Editing a minibinder against a bacterial Fe-S oxidoreductase

The target was an Fe-S oxidoreductase from Eubacteriales, and its sequence, possibly just one domain of the protein, was: MEPNLEKMMTMNINITQKAMNFLQKAKKNKLYIKRVVVTQCCIPLSTPPAVRKGSPRKLENFYEFNVEGITVYYDRDLIRKSELTIDTQKQGFSERLMISDWIIRY

The starting design was a minibinder of 71 residues: SPSSLTPDEAEEAAKVVKKIAATLRKMAKEGKLSEEKARNVEAFIRRLRRAADRGADIEELEMMYMRWVNS

Here is the predicted structure of the unmutated complex.
């Protein structure tokens, strides 16, 4: 049986105007969404992934999407969602990209 | 030892250490730290720098800062 790669490759990724402005100011046209990893591997699926500007170290570990001229790399190890939104927030000493609507439904 | 960080992530970590250092030095100068913490600001900044050099990302560096300031 063939896997449903078309569904996984048709993720509806939204980038807010704030996130577009953030990328423009950083002079980046790429971002990646990666699983959060600390010293242990047991992170709940409900934990929002990290979003980083630029390219990931190992592209082979990511699916690739293009959204309004932005390349979005999505970690192959994350659950697949039909829709997600990339925004920014000020956190600590920096403004950061983030996923604003990470919700896991079984 | 940036095994898990990209060059962009490492650059941001270095910037965050600089921002934390500036904030702590200002707090020490303004008397907003205890005398013990004010004496130890530079040692703590060195600890942050070493962590960044070993690949700590900005979330870890900011957690180290919050724990230290609130200790």
């Amino acid at each position: 049986m063939e896997p449903n790669l078309e569904k996984m490759m048709t993720m509806n990724i939204n980038i807010t105007q704030k996130a577009m402005n953030f990328l423009q100011k950083a002079k980046k046209n790429k971002l990646y969404i990666k699983r959060v990893v600390v010293t242990q591997c047991c992170i709940p699926l409900s934990t929002p992934p990290a979003v980083r500007k630029g390219s990931p170290r190992k592209l082979e570990n990511f699916y690739e999407f293009n959204v309004e001229g932005i390349t979005v790399y999505y970690d192959r190890d994350l659950i697949r969602k039909s829709e997600l939104t990339i925004d920014t927030q000020k956190q600590g000493f920096s403004e950061r990209l983030m996923i604003s609507d990470w919700i896991i439904r079984y | 030892s940036p095994s898990s960080l990209t060059p962009d992530e490492a650059e941001e970590a270095a910037k965050v250490v600089k921002k934390i250092a500036a904030t702590l030095r200002k707090m020490a100068k303004e008397g907003k730290l205890s005398e013990e913490k004010a004496r130890n600001v530079e040692a703590f900044i060195r600890r942050l720098r070493r962590a960044a050099d070993r690949g700590a990302d900005i979330e870890e560096l900011e957690m180290m800062y919050m724990r230290w300031v609130n200790s």

The site on the target spanned strands and loops. The strands supplied Tyr32, Ser94 and basic residues including Lys34, Arg52 and Arg96, while the loops added Lys28, Arg57 and the nonpolar Val36, Val38, Pro56 and Phe93. Every structure and binding outcome here was computed, and none was checked by experiment. A script chose the edits, applying each set to the best binder so far, called the incumbent. The starting design held that role first, although it could not be placed on the target with confidence.

The first design combined p.Glu62Asp and p.Arg67Gln, and the predicted consequence for complex formation was a gain. Both positions lay in the binder's third helix. Asp62 formed a salt bridge with target Arg96, while Gln67 made no lasting contact. The shorter acid may have suited Arg96, or removing an arginine may have eased the approach to a basic surface, but neither edit was tested alone. Both were carried forward.

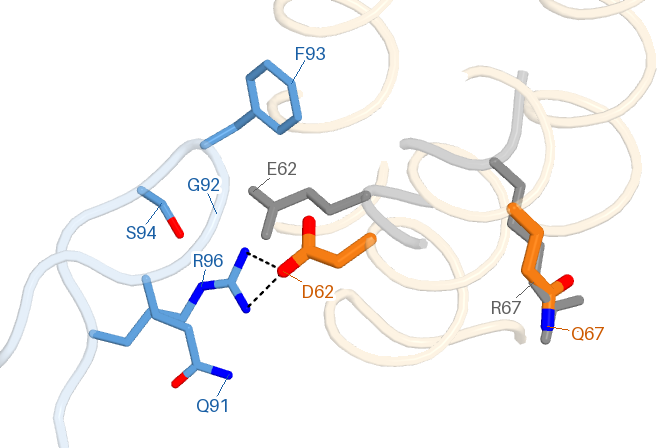
The edits p.Glu62Asp and p.Arg67Gln near target Phe93, Ser94 and Arg96, with old side chains in gray, new ones in orange and target residues in blue. Here and below, any dashes link polar atoms that lie close in one sampled model; only those that persist from model to model count as bonds in the text.

What p.Asp57His with p.Glu59Asp did to predicted binding, relative to the incumbent, was essentially nothing. Binder Asp57, in the loop before the third helix, and Glu59, within that helix, had both paired with target Arg52. In a shifted pose, His57 rested against Arg52 and Asp59 paired with target Arg96. Binder Met66 gained a contact with target Gly92, while binder Thr6 and Glu9 lost contacts. These changes may have offset one another, and the incumbent stayed.

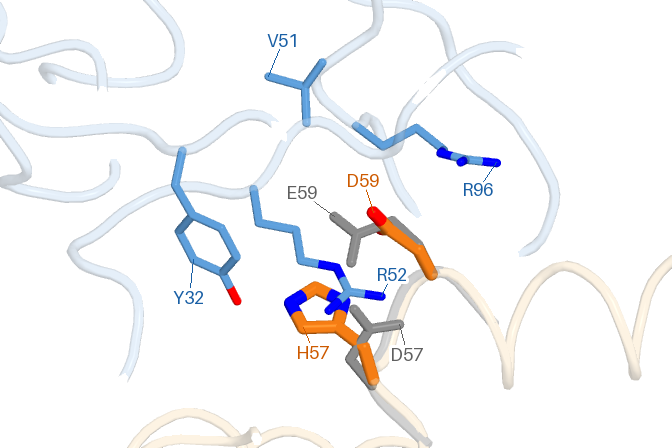
The edits p.Asp57His and p.Glu59Asp near target Tyr32, Arg52 and Arg96, with the old binder laid onto the new pose.

The edit p.Asp8Ile, compared with the incumbent, was predicted to reduce affinity sharply. Asp8, in the binder's first helix, had formed a salt bridge with target Lys28, and with isoleucine there the binder had no reliable placement. A hydrocarbon side chain cannot pair with lysine's charge, so the missing bridge was a plausible cause. The edit was dropped.

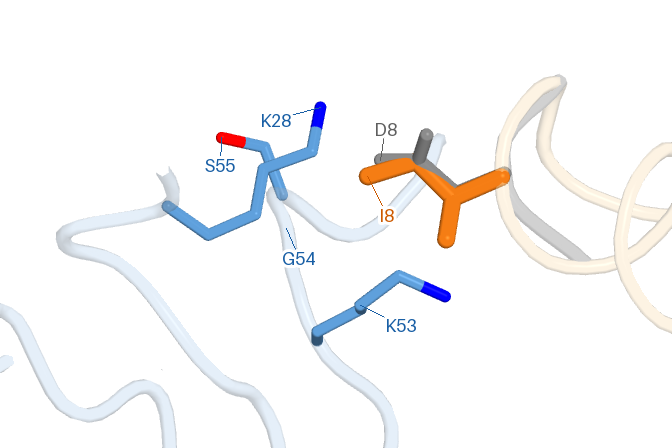
The edit p.Asp8Ile near target Lys28 and Lys53, with the variant laid onto the earlier design's pose.

For p.Asp57Glu, predicted affinity went up by a wide margin. Aspartate in this binder loop had bridged only to target Arg52, whereas glutamate engaged both Lys34 and Arg52. Nearby, binder Glu59 and Glu60 came to lie against target Val36 and Val38, respectively. Glutamate carries the same charge on a chain one methylene longer, so the benefit probably came from reach. This design became the incumbent.

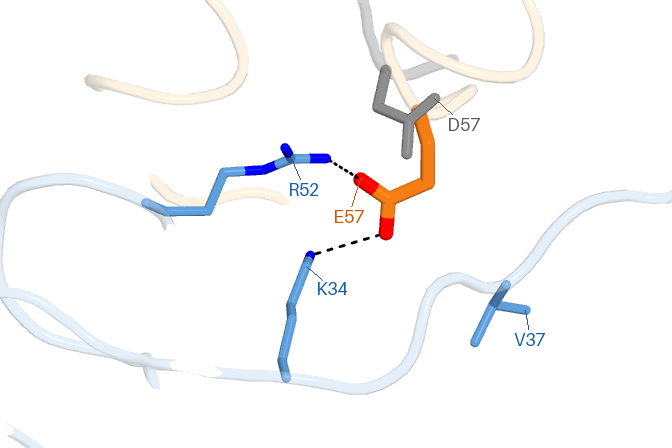
The edit p.Asp57Glu with target Lys34, Val37 and Arg52.

Modelled binding after p.Thr23Phe and p.Ile58Asp was greatly reduced. Thr23, in the binder's first helix, had touched target Phe93, and Ile58, in the third, had lain against target Arg52 and Arg96. The variant gave no dependable complex. Crowding by the new ring and loss of the isoleucine's packing were both possible causes, which this pair could not separate. Neither edit was kept.

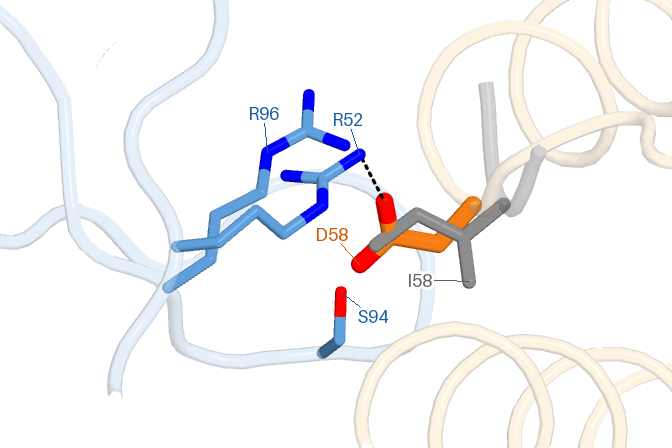
The edit p.Ile58Asp with target Arg52, Ser94 and Arg96.

The next design carried p.Asp62His, and the computed consequence for complex formation was a large loss. Histidine touched target Phe93 and Arg96 and hydrogen-bonded to the latter, but the aspartate's salt bridge was gone. The pose also moved. Binder Glu60 gained hydrogen bonds to the target backbone at Thr39 and Gln40, while binder Leu5, Thr6 and Asp8 lost their contacts with target Arg57, Pro56 and Lys28. The charge pair may therefore have helped position the whole binder. Asp62 was retained.

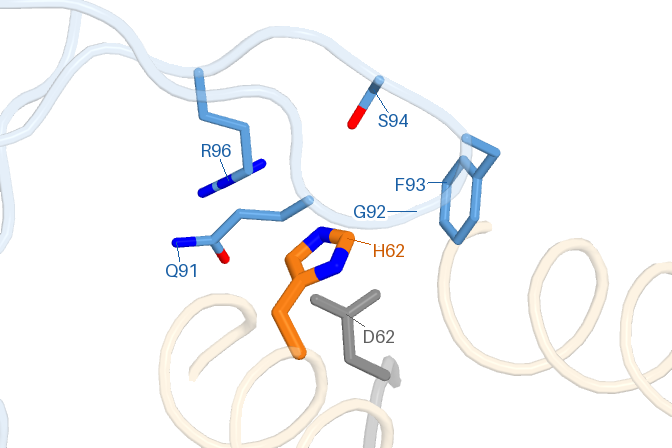
The edit p.Asp62His with target Gln91, Phe93 and Arg96.

What p.Ile58Asp alone did to predicted binding was weaken it severely. In place of a complex with binder Ile58 against target Arg52 and Arg96, there was no trustworthy pose, so this edit was harmful even without p.Thr23Phe. An acid beside two arginines can look attractive, but arginine also offers a hydrocarbon stem and a flat face, which the isoleucine probably used. The incumbent stood.

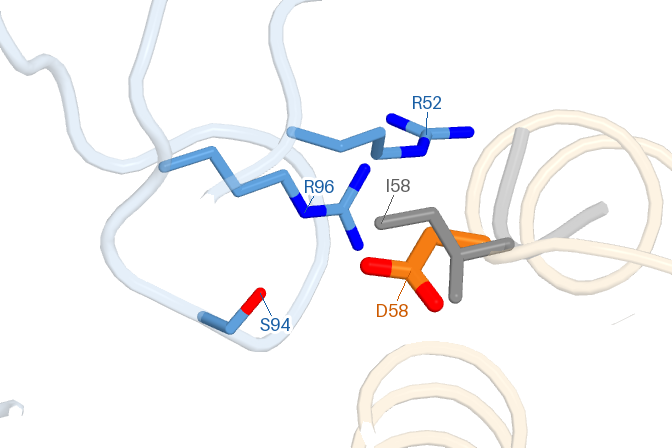
The edit p.Ile58Asp near target Arg52, Ser94 and Arg96, with the variant laid onto the earlier design's pose.

The pair p.Glu57Gln and p.Glu60Ala was predicted to leave affinity far below the incumbent's. Binder Glu57 had bridged target Lys34 and Arg52, and Glu60, in the third helix, had leaned on target Val38. The variant could not be positioned with confidence. Glutamine keeps glutamate's length without its charge, and alanine gives up both, so either edit could have contributed. Both were discarded.

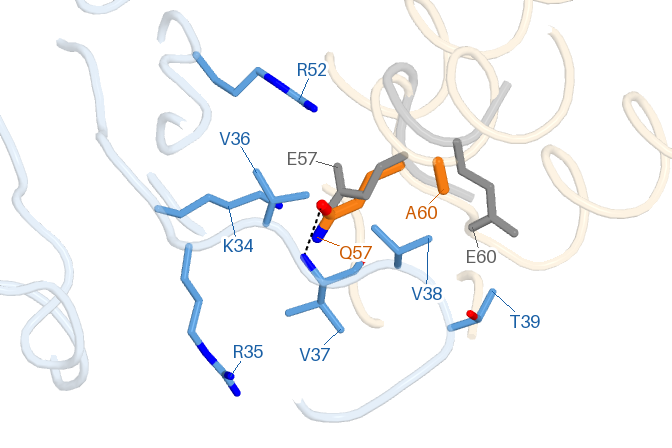
The edits p.Glu57Gln and p.Glu60Ala with target Lys34, Val38 and Arg52.

With p.Ser4Asn and p.Glu60Met, predicted affinity went up. Ser4, in the binder's opening loop, had only grazed target Arg57, whereas Asn4 made a backbone hydrogen bond to it. Binder Met60 kept the contact with target Val38 and extended it to Thr39, although binder Glu59 left target Val36. A flexible, nonpolar methionine plausibly suited that patch, but the credit could not be divided. Both edits entered the incumbent.

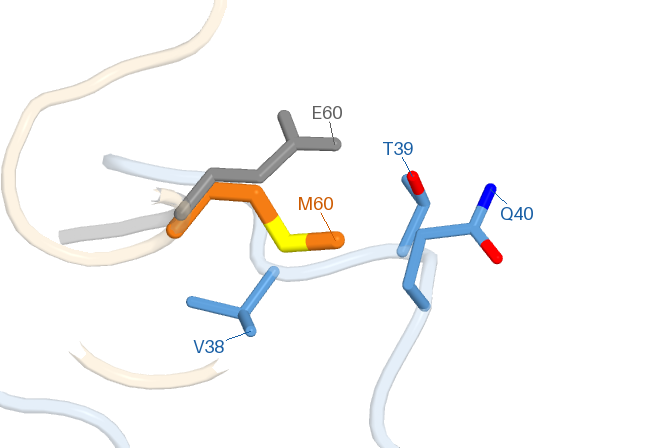
The edit p.Glu60Met with target Val38, Thr39 and Gln40.

Expected binding after p.Thr6Ser and p.Met63Leu was much weaker. Thr6, in the binder's opening loop, had sat against target Pro56, and serine instead hydrogen-bonded to target Tyr32. In the binder's third helix, Leu63 touched target Val38 as methionine had, and Glu59 regained target Val36. Threonine's methyl group or methionine's flexibility may have mattered, but the contacts did not explain so large a drop. Neither edit survived.

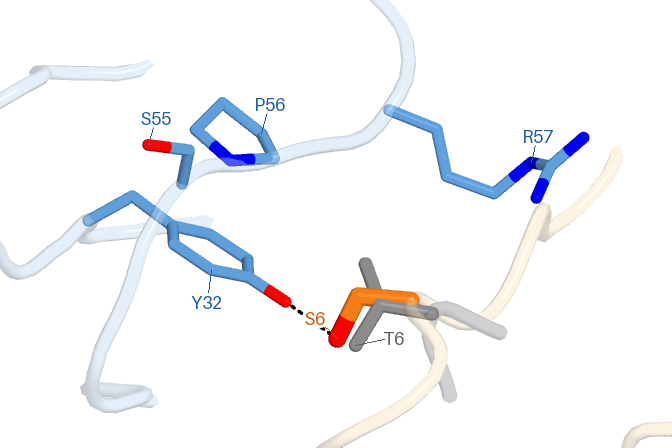
The edit p.Thr6Ser with target Tyr32, Pro56 and Arg57.

Another design joined p.Glu9Asp to p.Asp62Asn, and the predicted effect on complex formation was a heavy loss. Glu9, in the binder's first helix, had hydrogen-bonded to target Tyr32 and formed salt bridges with target Lys34 and Arg52, while binder Asp62 had paired with target Arg96. No convincing pose remained. Shortening one acid and neutralizing the other may have loosened two anchors at once, and the incumbent was kept.

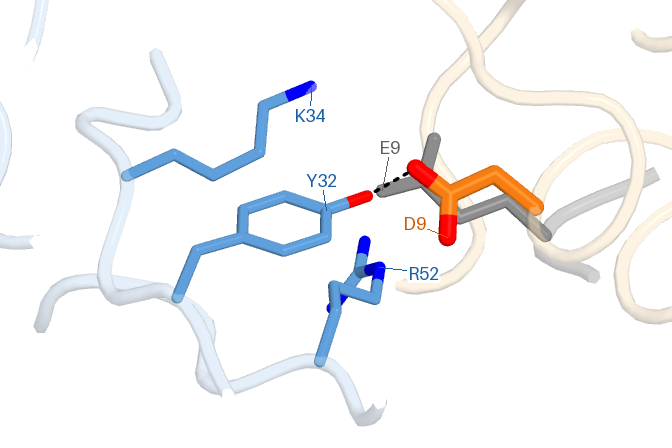
The edit p.Glu9Asp with target Tyr32, Lys34 and Arg52.

What p.Asn4Gln did to modelled binding was next to nothing. Both amide residues made the same backbone hydrogen bond to target Arg57. A main-chain contact need not depend on side-chain length, which probably explained the tolerance. The incumbent kept Asn4.

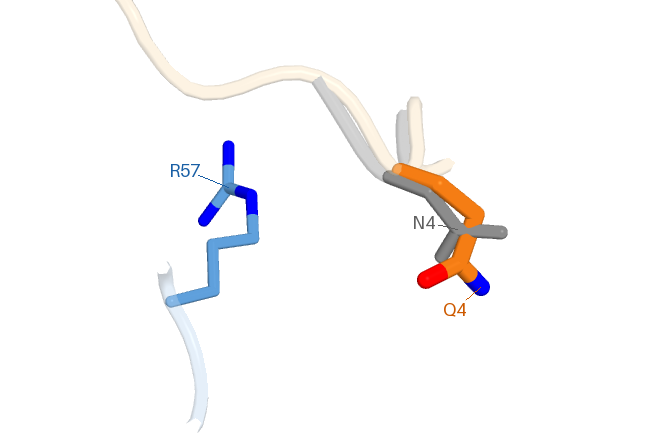
The edit p.Asn4Gln with target Arg57.

Together, p.Thr23Tyr and p.Ile58Pro were predicted to reduce affinity steeply. Binder Thr23 had met target Phe93, and binder Ile58 target Arg52 and Arg96, but the variant had no well-defined placement. Tyrosine adds considerable bulk, and proline restricts the backbone while offering less reach than isoleucine. Either might have disturbed the fit, and both were dropped.

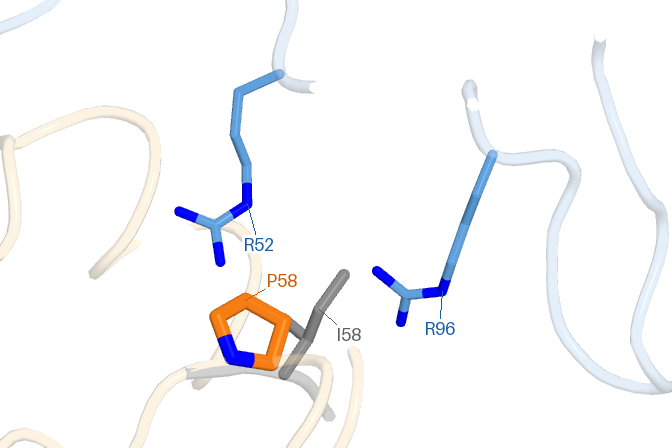
The edit p.Ile58Pro with target Arg52 and Arg96.

For p.Ile58Trp with p.Glu59Trp, computed affinity went far down. These edits replaced the isoleucine beside target Arg52 and Arg96 and an acid paired with Arg52, and no credible complex emerged. Two adjacent indole rings may have been too large for the space, though the lost charge could also have counted. The incumbent was unchanged.

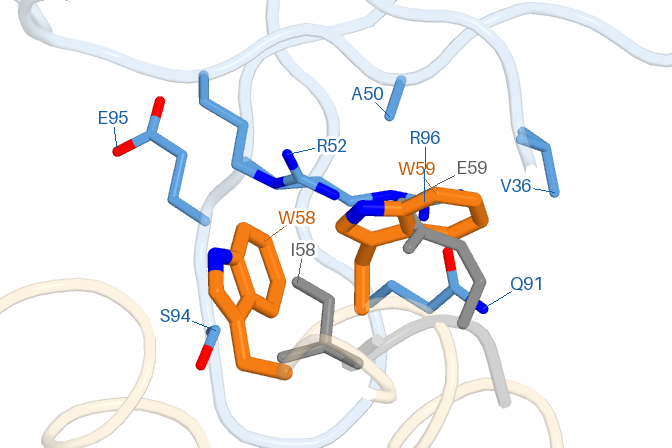
The edits p.Ile58Trp and p.Glu59Trp with target Val36, Ala50, Arg52 and Arg96.

Predicted binding after p.Thr23Leu and p.Asp62His was greatly reduced. The incumbent had set Thr23 against target Phe93 and Asp62 against target Arg96, whereas the variant could not be placed reliably. Histidine at binder position 62 had already fared badly alone, so the result said little about leucine. Neither edit was adopted.

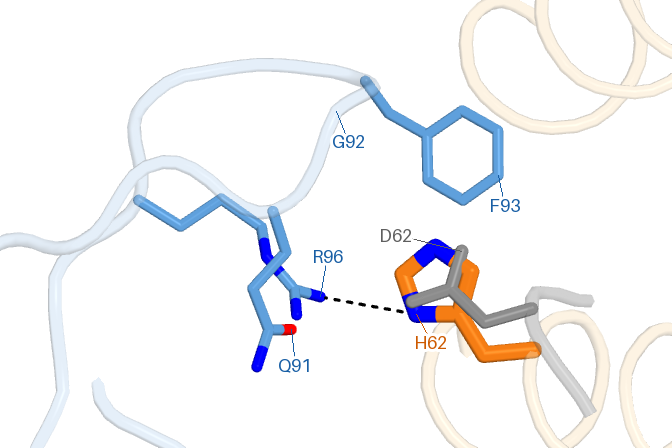
The edit p.Asp62His with target Gly92, Phe93 and Arg96.

The design with p.Glu57Phe showed a large predicted loss in complex formation. In the incumbent, Glu57 bridged target Lys34 and Arg52 and also touched target Val36, but phenylalanine only lay against Arg52. Binder Glu9 also lost target Lys34, binder Ile58 lost Arg52, and binder Glu12 traded a hydrogen bond to target Ser94 for a salt bridge with target Lys53. Ring packing apparently could not replace a well-placed charge, and Glu57 stayed.

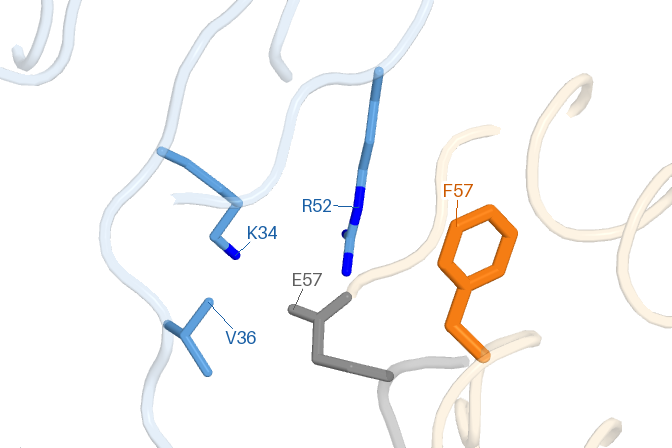
The edit p.Glu57Phe with target Lys34, Val36 and Arg52.

The pair p.Glu9Asp and p.Asp62Glu, compared with the incumbent, was predicted to reduce affinity. Binder Asp9 kept the hydrogen bond to target Tyr32 and still touched target Arg52, but lost both salt bridges, probably for lack of reach. Binder Glu62 kept the bridge to target Arg96 and added packing and a hydrogen bond at target Phe93. This design fared less badly than the one pairing Asp9 with Asn62, which again argued for negative charge at position 62. It was not carried forward.

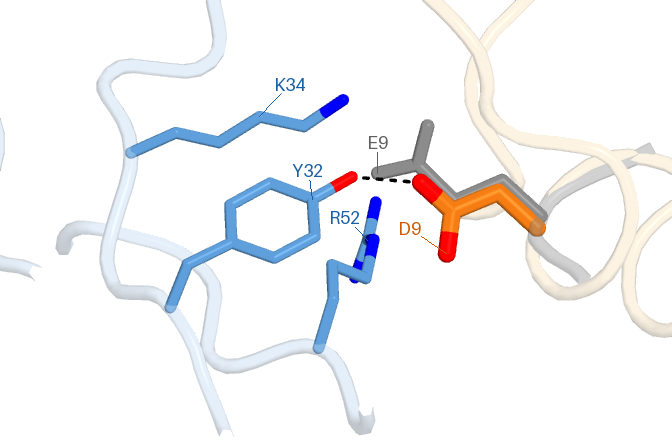
The edit p.Glu9Asp beside target Tyr32, Lys34 and Arg52.

The best design overall was the ninth, which carried p.Ser4Asn, p.Asp57Glu, p.Glu60Met, p.Glu62Asp and p.Arg67Gln. It had a confidently modelled interface and was predicted to bind far better than the start. Its sequence was: SPSNLTPDEAEEAAKVVKKIAATLRKMAKEGKLSEEKARNVEAFIRRLRRAADRGAEIEMLDMMYMQWVNS

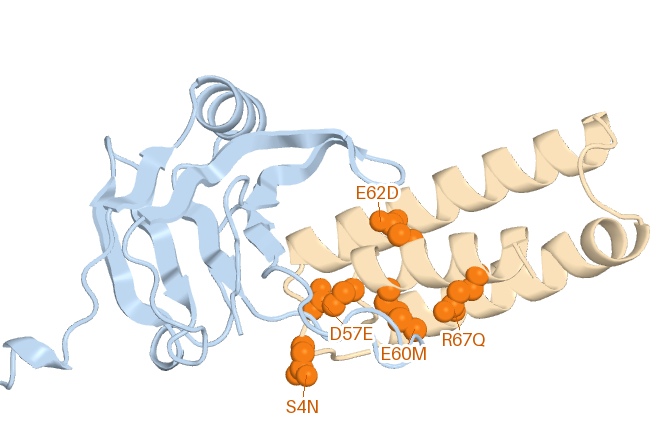
The whole final complex, with the target in pale blue, the binder in pale orange and side chains that differ from the start as orange spheres.

Against this target, the predictions favored acids of suitable length facing the basic residues. Binder Glu57 and Glu9 both reached target Lys34 and Arg52, with the clearest evidence for length at position 57. Binder Asp62 paired with target Arg96, and binder Asp8 with target Lys28. Around these charges the predictions favored moderately sized packing residues on the binder: Ile58 against target Arg52 and Arg96, Met60 and Met63 at target Val38, Thr6 at target Pro56 and Thr23 at target Phe93. Of these, only position 58 was edited alone. Binder Lys19, Ile20 and Tyr65 also surrounded Phe93 but were never varied. Binder residues 3 to 5 held target Arg57 through backbone hydrogen bonds, and position 4 accepted either amide.

The predictions disfavored trading the acids at binder positions 8, 57 and 62 for hydrophobic or neutral residues once their salt bridges were fully formed, and placing an aspartate at position 58 despite the arginines nearby. Less certainly, because the edits came in pairs, they also argued against shortening binder Glu9, enlarging binder Thr23, or putting proline or tryptophan at the start of the third helix.